Side-chain replacements in a minibinder against a DUF5004 protein

The target is a DUF5004 domain-containing protein from Sphingobacteriaceae.

Target sequence: MNNIKYIILALCVISVWGCKPEEFGPIGAEDNILKEMQGTWGLTKVTQVDQDATTKGFPYKQLDITNVYAYKDLSIALQGDASGAPTSFTITPGNSPKISDFNTGNWVVDNAKAPTIITLKNGNMTSDLTLGSYAGLKSGKFYLRKIKKANGKIVVSYIYEFTKK

Starting binder, 66 residues: DELEMTEKEFKKFLKENKDKTYMLDKFPEKDKDGNRVAVVFVFPKDSPKNPDNLDGIIWVRFLDDD

The target's site combines loops bearing Phe58, Tyr60, Val68 and Tyr69 with strands bearing Gln48, Asp50, Leu63, Lys148 and Val156. Each mutant is made from, and compared with, the parent, meaning the best design so far. All structures and binding effects are computed, not measured.

1. Q: Binder tryptophan 59, on strand 4, hydrogen-bonds to target Asp50 and lies against Ala53, Phe58 and Tyr60. Classify predicted binding after changing tryptophan 59 to phenylalanine as increased, decreased or unchanged.

A: Decreased. No reliable pose emerges. Phenylalanine cannot donate a side-chain hydrogen bond, which may contribute.

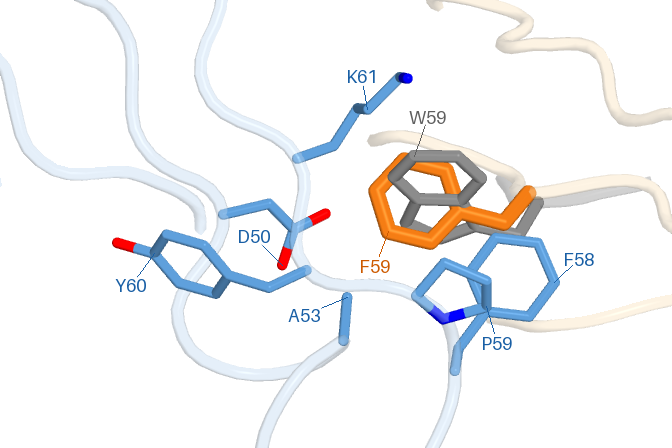
Tryptophan 59 to phenylalanine near target Asp50, Phe58 and Tyr60, with the old side chain gray, the new orange and target residues blue. Dashes in these pictures mark polar contacts in a single prediction; the discussion ignores those that don't recur across predictions.

2. Q: This mutant changes valine 39 to glycine, phenylalanine 43 to valine and aspartate 52 to asparagine. Only loop residue Asp52 has steady contacts, with target Lys98 and Lys148. True or false: predicted binding is weaker than the parent's.

A: True, it is weaker. The complex cannot be modelled confidently. Shrinking two side chains might destabilize strand 3, but no replacement is isolated.

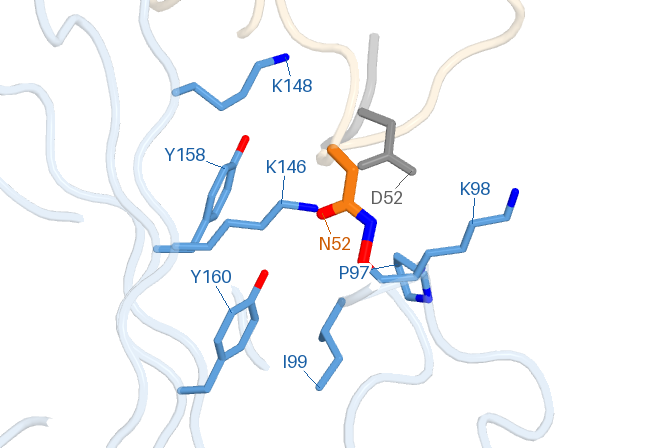
Aspartate 52 to asparagine near target Lys98, Lys146 and Lys148.

3. Q: Binder Asn50 grazes target Tyr69, Asp55 grazes Ala150 and Val155, and Trp59 bonds to Asp50. Does changing asparagine 50 to serine, aspartate 55 to leucine and tryptophan 59 to glutamine reduce predicted binding?

A: No, it increases it, and this mutant becomes the parent. Gln59 still meets target Phe58 and Tyr60 and hydrogen-bonds to the Tyr60 backbone, while Ser50 and Leu55 remain peripheral. That bond may help, though the three effects cannot be separated.

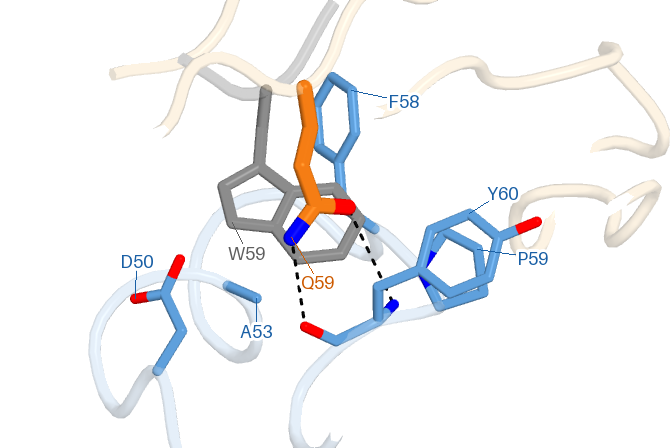
Tryptophan 59 to glutamine near target Asp50, Phe58 and Tyr60.

4. Q: Binder Asp25, on strand 2, makes no lasting target contact. Classify the predicted effect on binding of aspartate 25 to isoleucine.

A: Increased, and the replacement is kept. The pose shifts, bringing Ile25 against target Val68 and binder Met23 against Tyr69. A nonpolar side chain probably suits this hydrophobic patch better than a carboxylate.

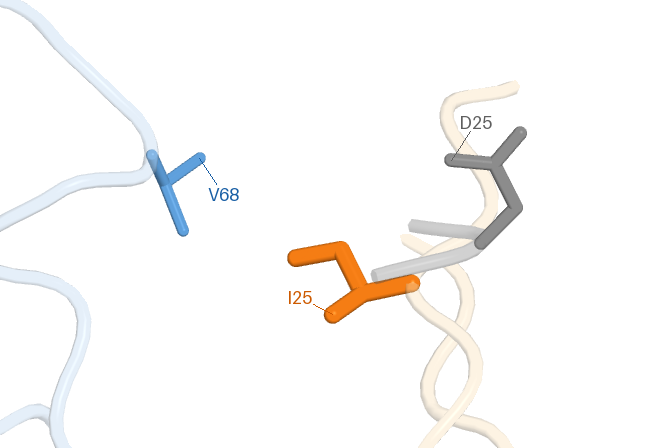
Aspartate 25 to isoleucine near target Val68, with the old binder overlaid on the new pose.

5. Q: Binder Asp1 begins strand 1 and has no steady target partner. True or false: changing aspartate 1 to methionine weakens predicted binding.

A: True, and greatly. The mutant has no dependable pose, and the contacts do not explain why.

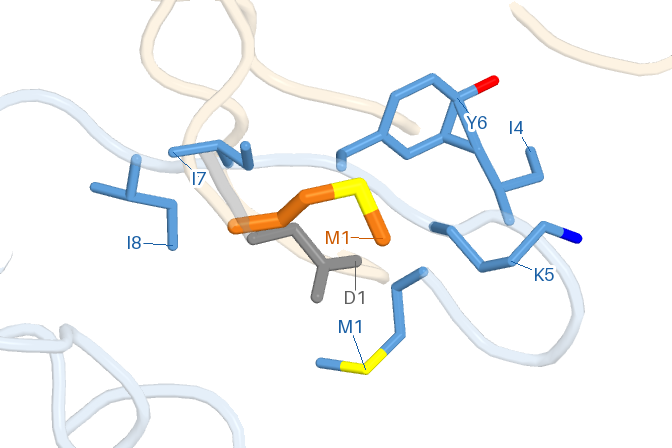
Aspartate 1 to methionine, overlaid on the earlier pose, with target Met1, Ile4 and Tyr6.

6. Q: Binder Asp1 lacks a steady contact, Met23 rests on target Tyr69, and Gln59 engages Phe58 and Tyr60. Does changing aspartate 1 to proline, methionine 23 to arginine and glutamine 59 to arginine reduce predicted binding?

A: Yes, sharply. The binder cannot be placed reliably. The arginines may disrupt packing on the target's aromatic rings, but replacing Asp1 could also be responsible.

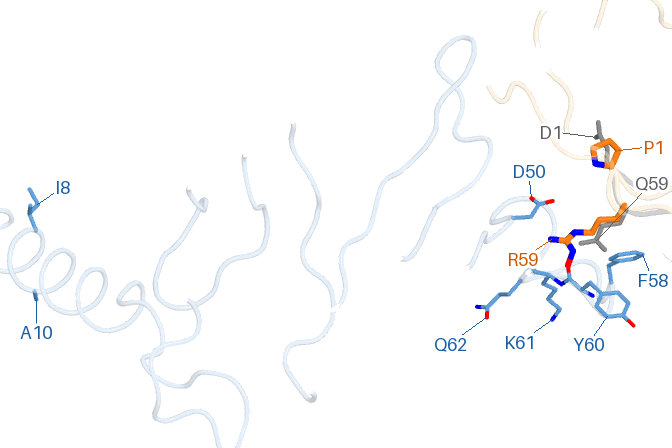
Glutamine 59 to arginine and aspartate 1 to proline, with target Ile8, Phe58 and Tyr60.

7. Q: Binder Ile25 contacts target Val68, while Phe43 brushes Tyr69 and Leu55 brushes Ala150 and Val155. Classify the combined predicted effect on binding of isoleucine 25 to valine, phenylalanine 43 to methionine and leucine 55 to phenylalanine.

A: Greatly decreased, with no trustworthy pose. All three remain hydrophobic, so size and shape may matter, though the responsible position is unknown.

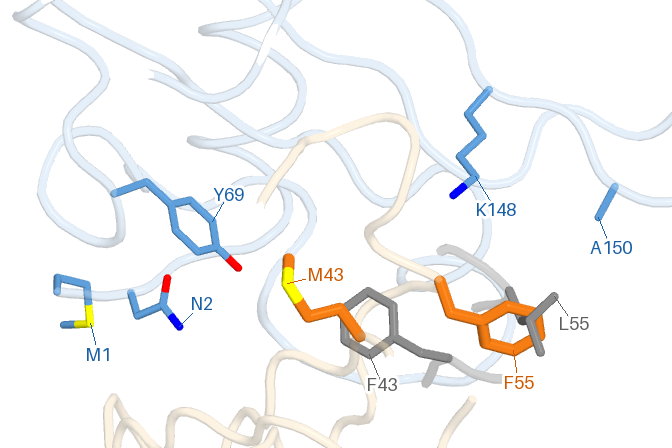
Leucine 55 to phenylalanine and phenylalanine 43 to methionine, with target Tyr69, Lys148 and Ala150.

8. Q: Binder Phe41, on strand 3, sits against target Gln48 and Leu63. True or false: the phenylalanine 41 to asparagine mutant is predicted to bind less tightly than the parent.

A: False; predicted binding is far tighter, making this the parent. Asn41 hydrogen-bonds to target Gln48, and in a shifted pose binder Lys26 and Val39 reach target Tyr60. Removing the bulky ring probably lets the sheet settle closer.

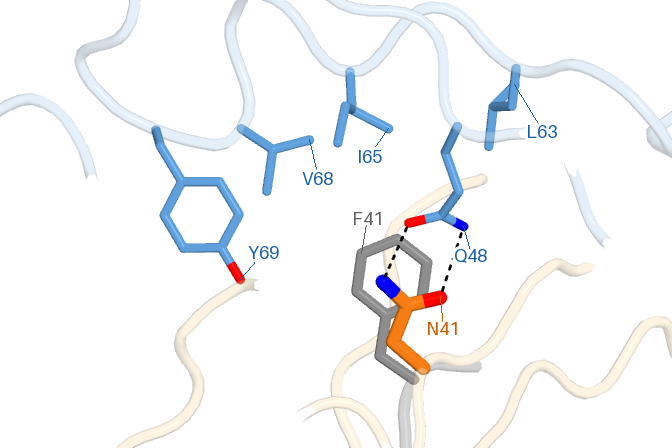
Phenylalanine 41 to asparagine near target Gln48 and Leu63.

9. Q: Binder Asn41 hydrogen-bonds to target Gln48. Does changing asparagine 41 to serine reduce predicted binding?

A: No, it roughly holds, and the parent keeps asparagine. Ser41 makes no steady target contact, suggesting that losing phenylalanine's bulk matters more than gaining the hydrogen bond.

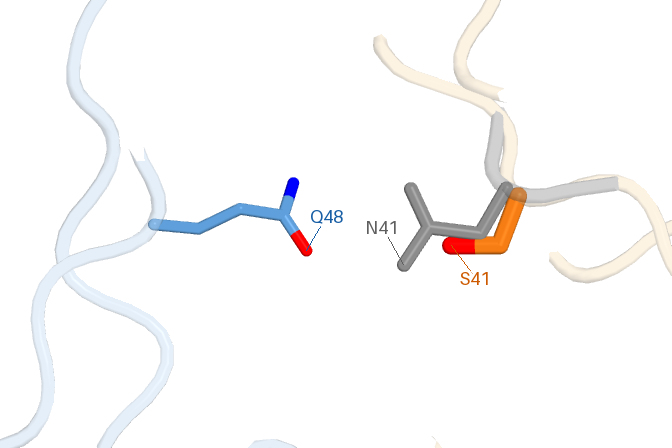
Asparagine 41 to serine near target Gln48.

10. Q: Binder Leu3 skims target Phe58, Asp19 has no steady contact, and Lys26, on strand 2, lies along Tyr60 and Leu63. Classify the combined predicted effect on binding of leucine 3 to isoleucine, aspartate 19 to threonine and lysine 26 to leucine.

A: Decreased. None of the new residues holds a target contact, and binder Val39 loses target Tyr60. Leucine may lack lysine's reach, although the other replacements could contribute.

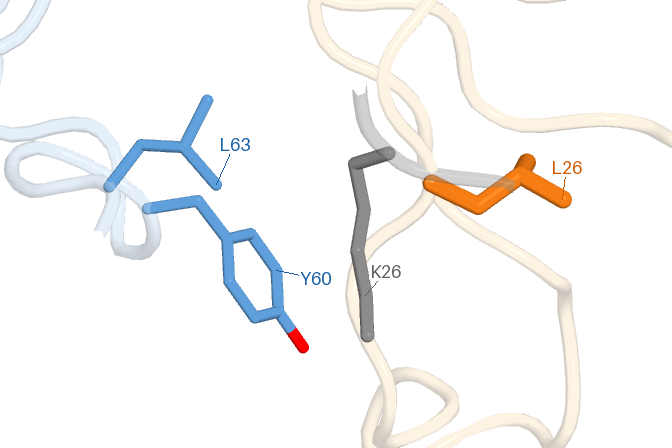
Lysine 26 to leucine near target Tyr60 and Leu63.

11. Q: Binder loop residue Leu54 touches target Val156 and forms a backbone hydrogen bond to Lys148. True or false: changing leucine 54 to glutamate weakens predicted binding.

A: True. Glu54 keeps both contacts and bonds to target Tyr158, which loses its bond to binder Pro51. Binder Glu2 also approaches target Asp50 and Asp52. That repulsion, or placing a charge beside Val156, may explain the decline.

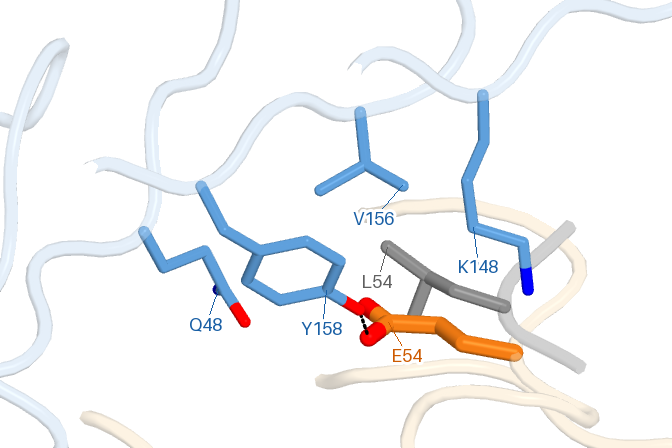
Leucine 54 to glutamate near target Lys148, Val156 and Tyr158.

12. Q: Binder Ile57, on strand 4, nestles among target Gln48, Asp50 and Val156. Does changing isoleucine 57 to tyrosine reduce predicted binding?

A: Yes, by a wide margin. Tyr57 gains a hydrogen bond to Asp50, but several contacts with target Val68 and Tyr69 disappear. The larger ring probably disturbs the fit across the interface.

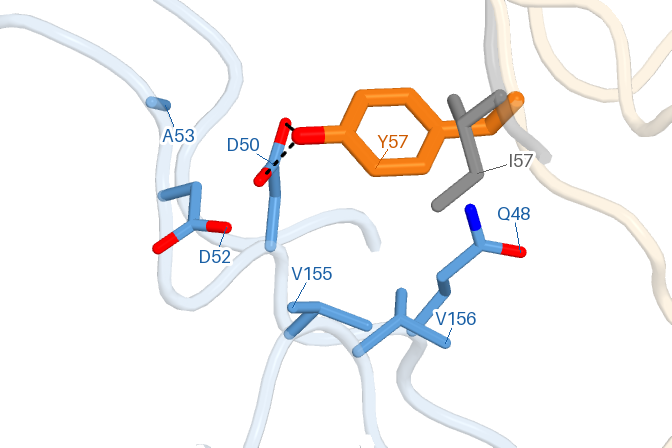
Isoleucine 57 to tyrosine near target Asp50 and Val156, with the old binder overlaid on the new pose.

13. Q: Binder Lys26 and Val39 both meet target Tyr60 and Leu63, and Ile57 meets Gln48, Asp50 and Val156. Classify the combined predicted effect on binding of lysine 26 to tyrosine, valine 39 to leucine and isoleucine 57 to histidine.

A: Greatly decreased. His57 bonds to the backbone of target Val155, but neither Tyr26 nor Leu39 holds Tyr60. Lost packing plausibly outweighs the new bond, though no single replacement can be blamed.

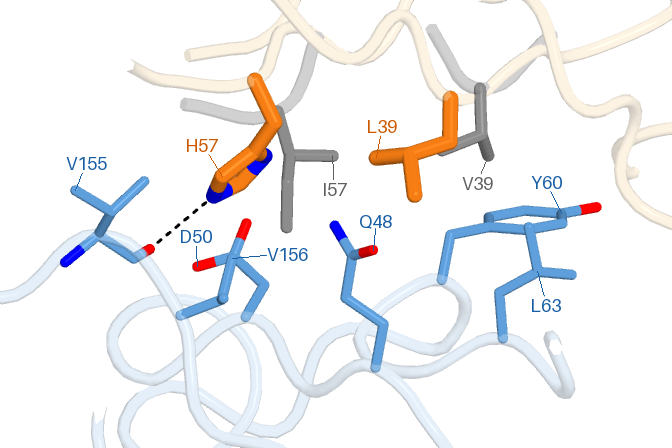
Isoleucine 57 to histidine and valine 39 to leucine, with target Tyr60, Leu63 and Val155.

14. Q: Binder Ile25 now rests against target Leu63 and Val68. True or false: the isoleucine 25 to arginine mutant is predicted to bind less tightly than the parent.

A: True, by a large margin. Arg25 only grazes target Leu63, Asp64 and Val68, and binder Lys26 loses its packing. The charged group seems ill suited to this nonpolar patch.

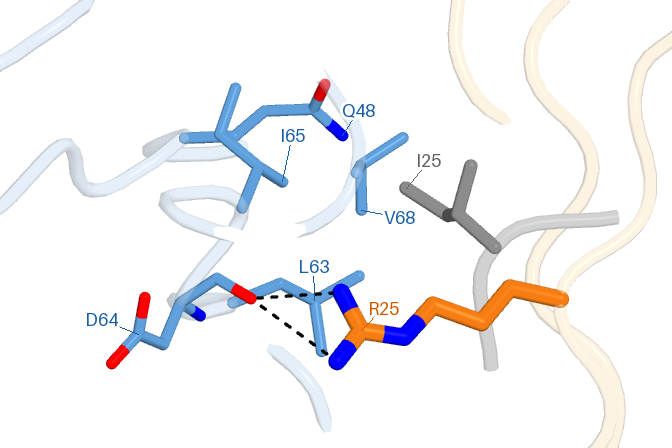
Isoleucine 25 to arginine near target Leu63, Asp64 and Val68.

15. Q: The parent's Ile25 covers target Leu63 and Val68. Does changing isoleucine 25 to lysine reduce predicted binding?

A: Yes, it reduces it. Lys25 finds no steady partner, and binder Lys26 and Val39 lose target Tyr60. Aspartate, arginine and lysine all trail isoleucine here, suggesting that either charge is unfavorable.

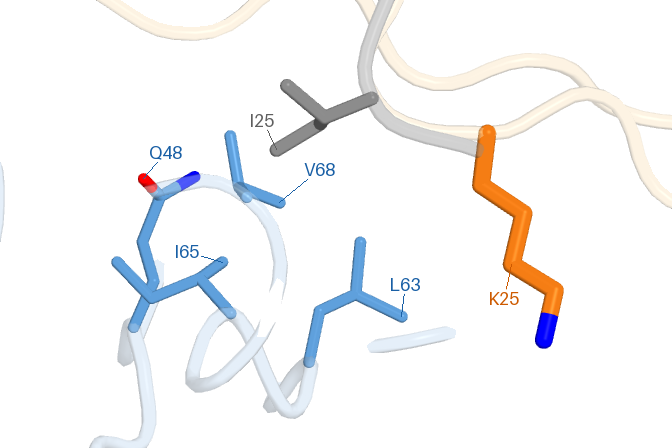
Isoleucine 25 to lysine near target Leu63 and Val68.

16. Q: Binder Lys26 and Val39 contact target Tyr60 and Leu63, while Gln59 engages Phe58 and Tyr60. Classify the combined predicted effect on binding of lysine 26 to proline, valine 39 to alanine and glutamine 59 to histidine.

A: Greatly decreased. The pose moves, His59 bonds to target Asp50 and Lys56, and Pro26 and Ala39 scarcely reach the target. All three positions lose Tyr60, a likely cost, and proline may also distort strand 2.

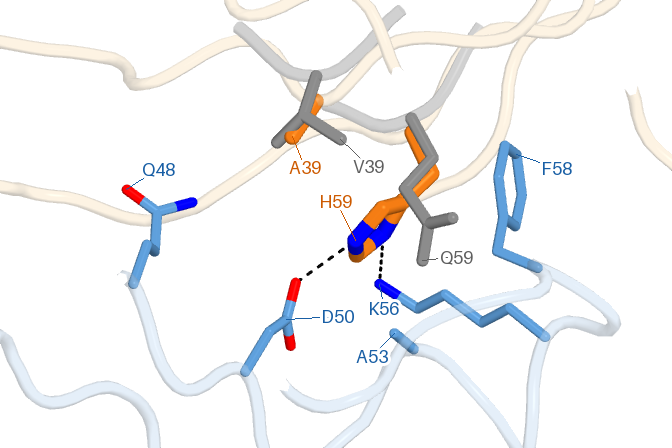
Glutamine 59 to histidine and valine 39 to alanine near target Gln48, Asp50 and Lys56, with the old binder overlaid on the new pose.

The best design overall is mutant 8, predicted to bind far better than the start. It carries aspartate 25 to isoleucine, phenylalanine 41 to asparagine, asparagine 50 to serine, aspartate 55 to leucine and tryptophan 59 to glutamine.

Final sequence: DELEMTEKEFKKFLKENKDKTYMLIKFPEKDKDGNRVAVVNVFPKDSPKSPDNLLGIIQVRFLDDD

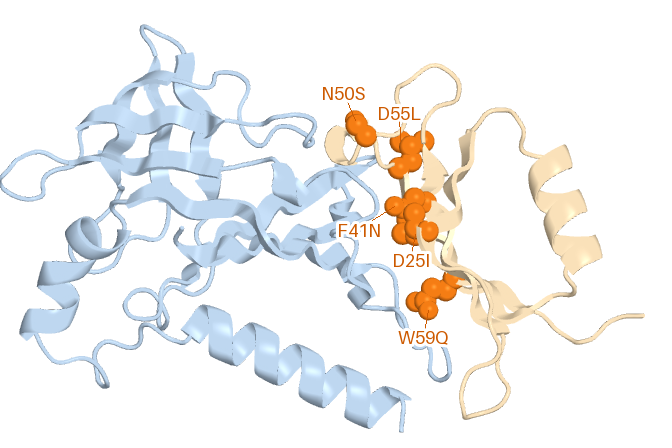
The final complex, with the target pale blue, the binder pale orange and side chains that differ from the start as orange spheres.

Against this target, the predictions favor hydrophobic isoleucine at binder position 25, facing target Leu63 and Val68, and a small polar residue, asparagine or serine, at 41. They also favor aliphatic Leu54 and Ile57 against target Val156. Binder Lys26, Val39 and Gln59 gather around target Tyr60 and appear worth keeping, although that evidence comes from combined replacements. Binder Glu2, Pro51 and Arg61 add contacts but are untested.

The predictions disfavor charge at binder position 25, glutamate at 54, phenylalanine at 41 or 59, tyrosine at 57 and, for unclear reasons, methionine at 1. They also suggest avoiding any new hydrogen bond that comes at the cost of packing on target Tyr60, Leu63 and Val68.